# Mutating a minibinder against a bacterial DUF4390 domain-containing protein

Target sequence: MLLIFWALLVFPHTASADNAMVRDLMVTNNASHLLVYARVTNCFTKGIEAAILAGVPTTFTFILELFQERSGWLDKKLIRTTLRHTIKYDNVKKLFQVSADGEKEATAFPDFESAKRSMADLNGVPLVPLNALKKNAHYYVRSKVKLDKVRLPLHLEYLFFFASLWDFETDWHREGFAY

Starting binder, 76 residues: EEEFSSSSSKRDARRFKRFLKRLKRKGYSLEFAKGSPFAFFSSKPLPEEARKRLFEFFRALGSNRKALRALLFLLQ

The site lay mainly on the target's strands, around R23–N29, L34–R39 and E175–F177. A binder loop ran alongside target V27, pairing with it backbone to backbone, while the binder's second helix covered target M26 and Y37. All structures and binding outcomes here came from computation, not experiment. Each round mutated the parent, meaning the best design up to that point.

## Round 1: F40Y, F55M, R59K

The complex bearing F40Y, F55M and R59K was predicted to be far looser than the parent's. In the parent, binder F40 lay against target M26 and T28, binder F55 covered target D24, M26, Y37 and A38, and binder R59 formed a salt bridge with target D121. The variant could not be placed reliably, so the loss could not be traced to one mutation.

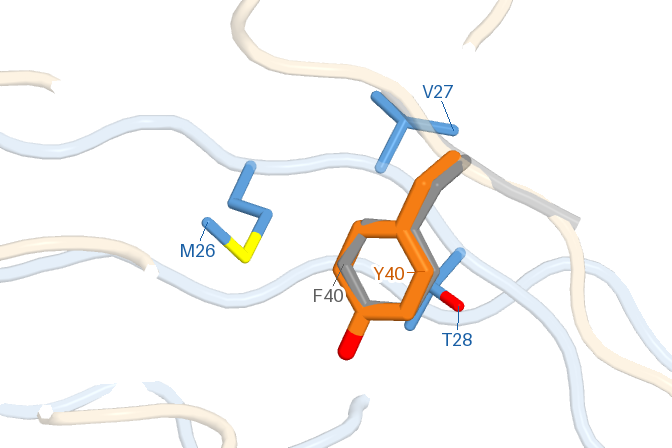
F40Y beside target M26, V27 and T28, with the old side chain gray, the new one orange and target residues blue. Each close-up shows one of several predicted models, with close polar atoms joined by dashes; some don't hold up in repeat predictions, and the text doesn't count them.

## Round 2: F38Y, F41T

The F38Y/F41T variant seemed, in the model, to bind less strongly than the parent. Binder F41 had reached target N29, L34, F177 and Y179, whereas threonine touched only F177. Y38 stayed against target E175 but lost the backbone hydrogen bond to V27, and binder A39 left target F177. Both lost ring packing and weaker backbone pairing could have contributed.

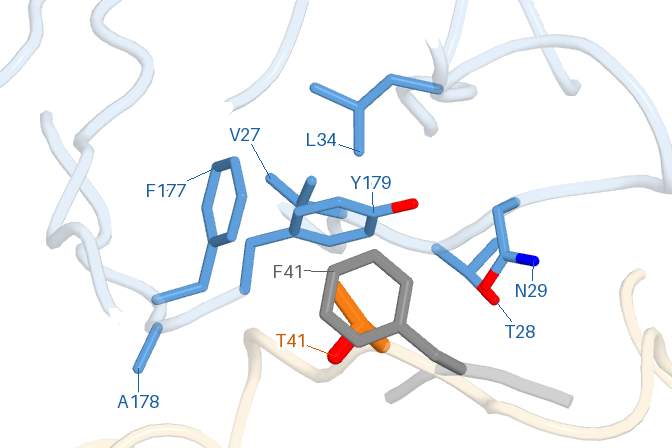
F41T with target residues including N29, L34, F177 and Y179.

## Round 3: F58Y

The F58Y variant's predicted grip was about as tight as before. Either ring rested on target M26 from the second helix, and the added hydroxyl found no partner on the target. The parent was kept.

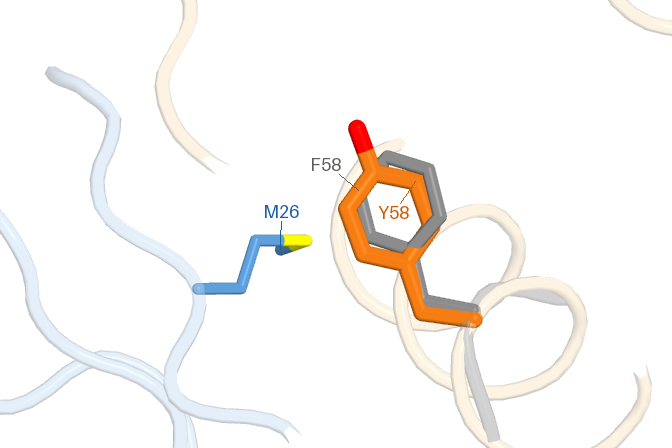
F58Y next to target M26.

## Round 4: S36N

Engineered into the parent, S36N tightened predicted binding. The loop serine had hydrogen-bonded to target E175. Asparagine kept that bond and added one to the backbone of target G176, probably because its longer amide side chain could reach both. S36N was carried forward.

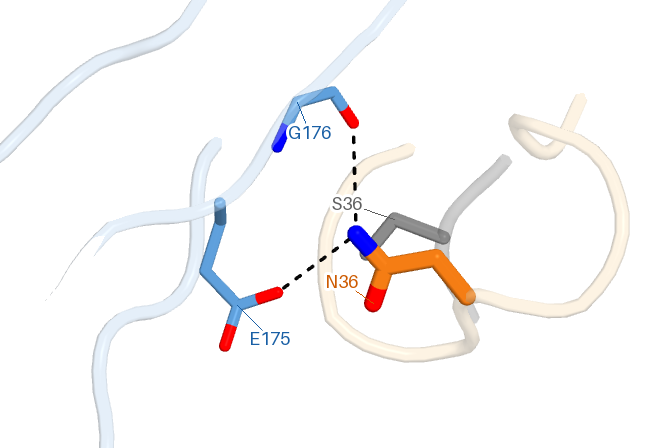
S36N with target E175 and G176.

## Round 5: F40V, K52R

The F40V and K52R substitutions enhanced computed affinity. V40 gave up packing on target T28 but retained M26 and the backbone bonds to V27 and T28. In the second helix, K52 had only grazed target Y37, while R52 lay against target N123.

Binder F41 also gained target T28, and binder L54 gained target M26. The smaller valine may have let its neighbors settle closer, although the two mutations were not separated. Both entered the parent.

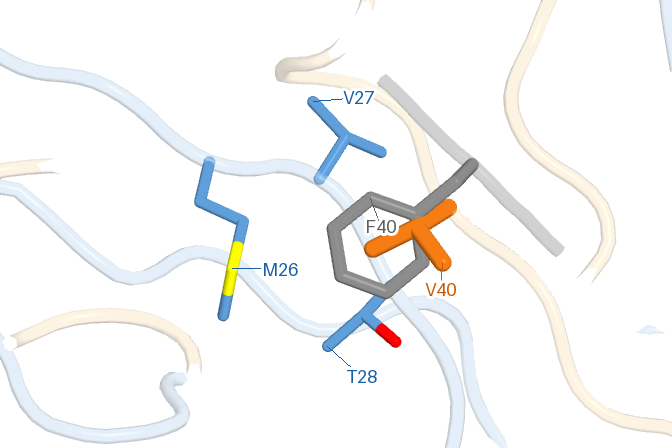
F40V with target M26, V27 and T28.

## Round 6: D12N, F38Q, A39S

D12N, F38Q and A39S together were unfavorable for predicted binding. Position 12, in the first helix, had no lasting target contact either way. Q38 kept the backbone bond to target V27 but traded packing on L25 and E175 for D24. S39 exchanged alanine's contact with target F177 for a hydrogen bond to the G176 backbone. The new polar contact may not have repaid the lost nonpolar packing.

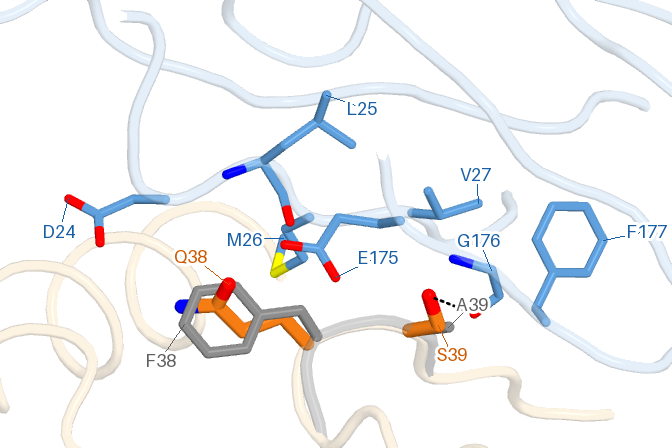
F38Q and A39S with target residues including D24, L25, G176 and F177.

## Round 7: E31R, A33D, F55W

The modelled complex bearing E31R, A33D and F55W was likely tighter than the parent's. In the loop, E31 had made no lasting contact, but R31 hydrogen-bonded to the backbone of target A178 and Y179. A33 had only brushed target F177, whereas D33 lay against it and bonded to the A178 backbone. The larger W55 ring kept phenylalanine's contacts and added target L25. Any of these gains could have mattered, and all three mutations were kept.

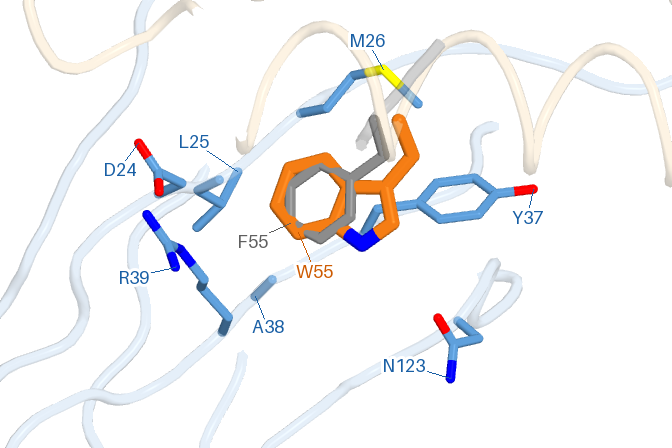
F55W with target residues including D24, L25, M26, Y37, A38 and R39.

## Round 8: D33F, V40E

The D33F/V40E variant seemed to bind far less strongly than the parent, with no dependable pose predicted. Phenylalanine could not supply a side-chain hydrogen bond at binder position 33, and glutamate put a charge where valine had met the nonpolar target M26. Either change might have disrupted the loop.

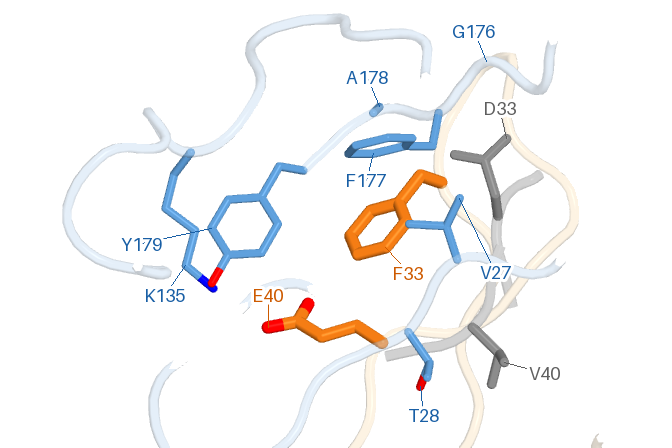
D33F and V40E, laid onto the parent's pose, with target residues including V27, T28, F177 and A178.

## Round 9: R51F, R59Q, R65N

The R51F/R59Q/R65N variant's modelled grip was much looser than before. F51 lost arginine's hydrogen bond to target Y37 and lay against T28, N29 and Y37, while binder V40 and F41 shed some packing. Q59 gave up the salt bridge to target D121, and N65, in the third helix, gave up the one to target E175. Losing both charge pairs was a plausible cause, even though Q59 also removed a like-charge approach to target R39 and R117.

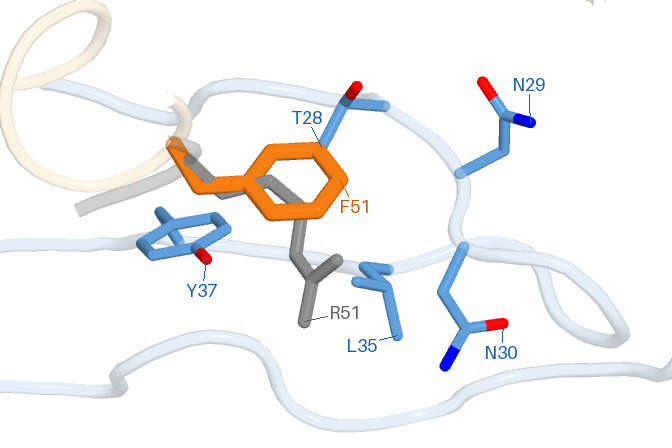
R51F with target residues including T28, N29, L35 and Y37.

## Round 10: E56D

Introduced into the parent, E56D left predicted binding about the same. Neither acid held a persistent target contact from this second-helix position, which probably explained the indifference to length. E56 stayed.

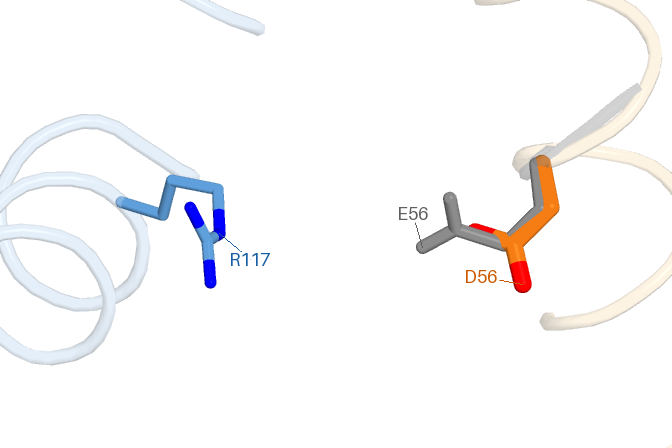
E56D with target R117.

## Round 11: K26E, F38L, S43E

The K26E, F38L and S43E substitutions raised predicted affinity. Binder positions 26, in the first helix, and 43, in the loop, had no stable target contact before or after. L38 kept target L25 and the backbone bond to V27 but dropped phenylalanine's contacts with D24 and M26. The contacts did not explain the gain. All three were carried forward.

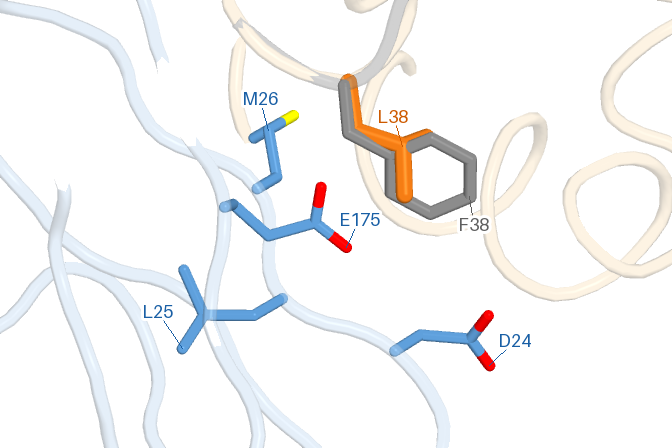
F38L with target D24, L25, M26 and E175.

## Round 12: F41A, W55M, S63D

F41A, W55M and S63D together were strongly unfavorable in the prediction. No trustworthy pose emerged. Binder S63, in a loop, had barely reached target R23, but F41 and W55 had each covered a broad patch of the target. Removing both rings was the likeliest cause, consistent with rounds 1 and 2, although neither removal was tested alone.

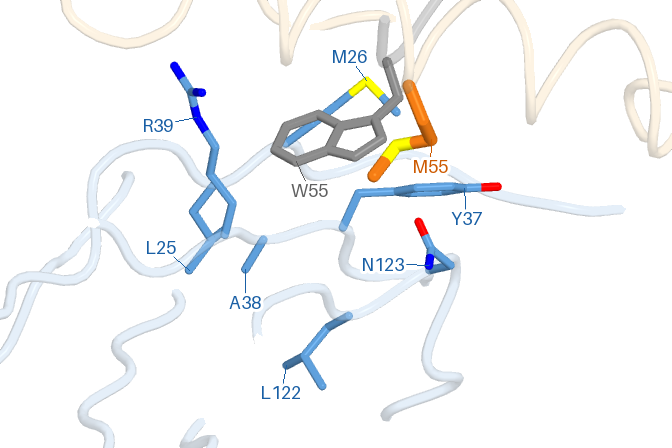
W55M, laid onto the parent's pose, with target residues including M26, Y37, A38 and R39.

## Round 13: S42D, L54M

The complex bearing S42D and L54M was predicted to be looser than the parent's. D42 kept the loop's backbone bond to target N29 and added a side-chain bond to it. M54 touched target M26, as leucine had, and binder W55 shifted its contacts around target D24 and D121. These changes offered no clear reason for the decline, and an extra hydrogen bond did not guarantee a gain.

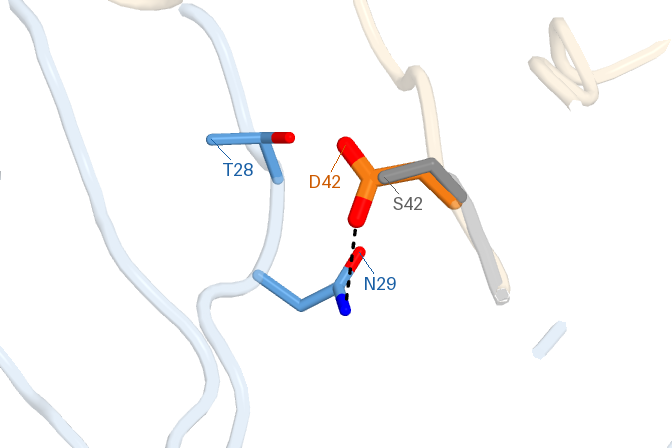
S42D with target T28 and N29.

## Round 14: V40L

By computation, the V40L variant seemed to bind less strongly than the parent. The backbone bonds to target V27 and T28 survived, but L40 no longer touched target M26, and binder F41 lost target T28. Valine branches close to the backbone and favors an extended chain, so it probably fitted this strand-like segment better than leucine.

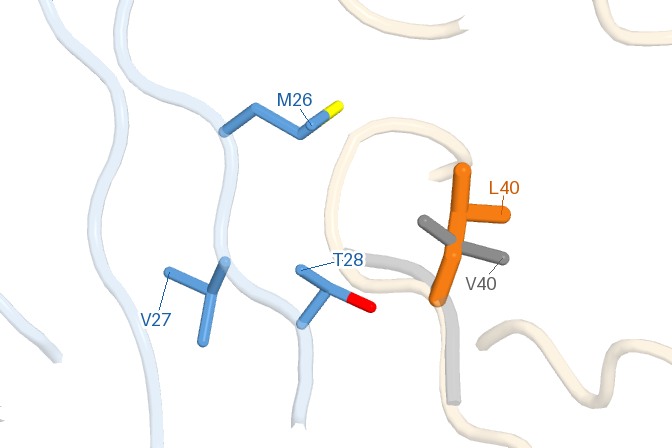
V40L with target M26, V27 and T28.

## Round 15: R51A

The R51A variant's computed grip was no tighter or looser than before. Alanine still touched target Y37 from the second helix but lost the hydrogen bond to it and the contact with target L35. Those interactions apparently contributed little, so the round 9 loss more likely came from phenylalanine's bulk or the other mutations. R51 stayed.

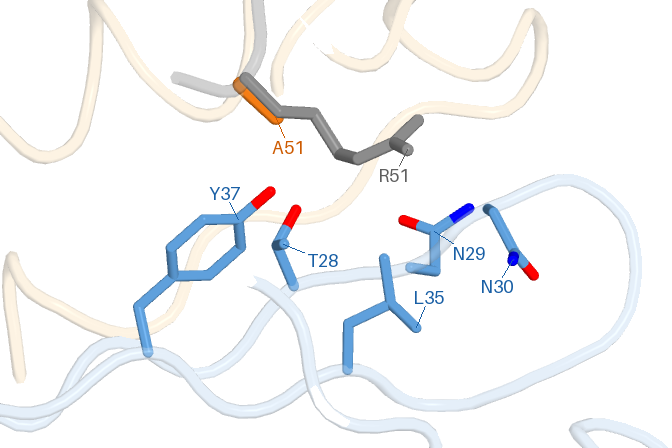
R51A with target residues including L35 and Y37.

## Round 16: N36M

Placed in the parent, N36M greatly loosened predicted binding. Methionine only skimmed target E175 and lost the hydrogen bonds to it and to the G176 backbone. Binder F41 also left target T28, and a salt bridge between binder E56 and target R117, present in this parent, disappeared. The order of asparagine, then serine, then methionine suggested that hydrogen bonding here helped seat the loop.

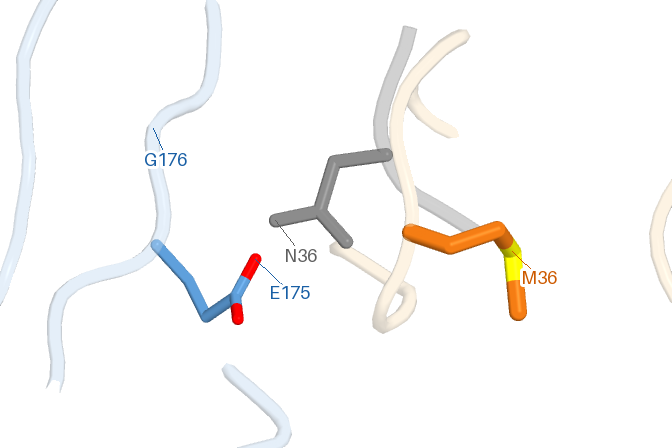
N36M with target E175 and G176.

## The final design and what the target wants

The best design came from round 11 and carried K26E, E31R, A33D, S36N, F38L, F40V, S43E, K52R and F55W. It was predicted to bind far better than the start, with a confidently modelled interface.

Final sequence: EEEFSSSSSKRDARRFKRFLKRLKREGYSLRFDKGNPLAVFSEKPLPEEARRRLWEFFRALGSNRKALRALLFLLQ

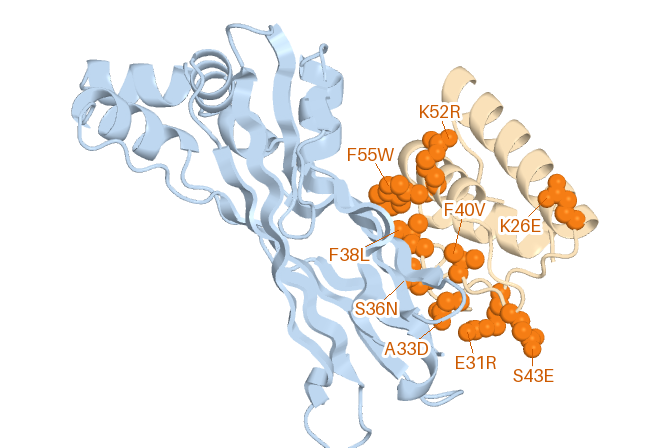
The whole final complex, with the target pale blue, the binder pale orange and side chains that differ from the start as orange spheres.

The predictions favored a binder loop paired with the target's backbone around V27. Single mutations gave the firmest preferences: asparagine at binder position 36, bonding to target E175 and G176, and valine over leucine at position 40, against target M26.

Combined mutations pointed, less certainly, to large aromatics at binder positions 41 and 55, covering the target's L34/F177/Y179 and M26/Y37 patches. They also favored nonpolar residues at 38 and 39, polar residues at 31 and 33 facing the target's A178 backbone, and arginines at 59 and 65 opposite target D121 and E175. Binder positions 51, 56 and 58 tolerated the single substitutions tried.

The predictions argued most directly against methionine at binder position 36 and leucine at 40. Stripping the rings from 41 and 55, placing a charge at 40 and removing both arginine salt bridges each occurred in designs predicted to bind much more weakly.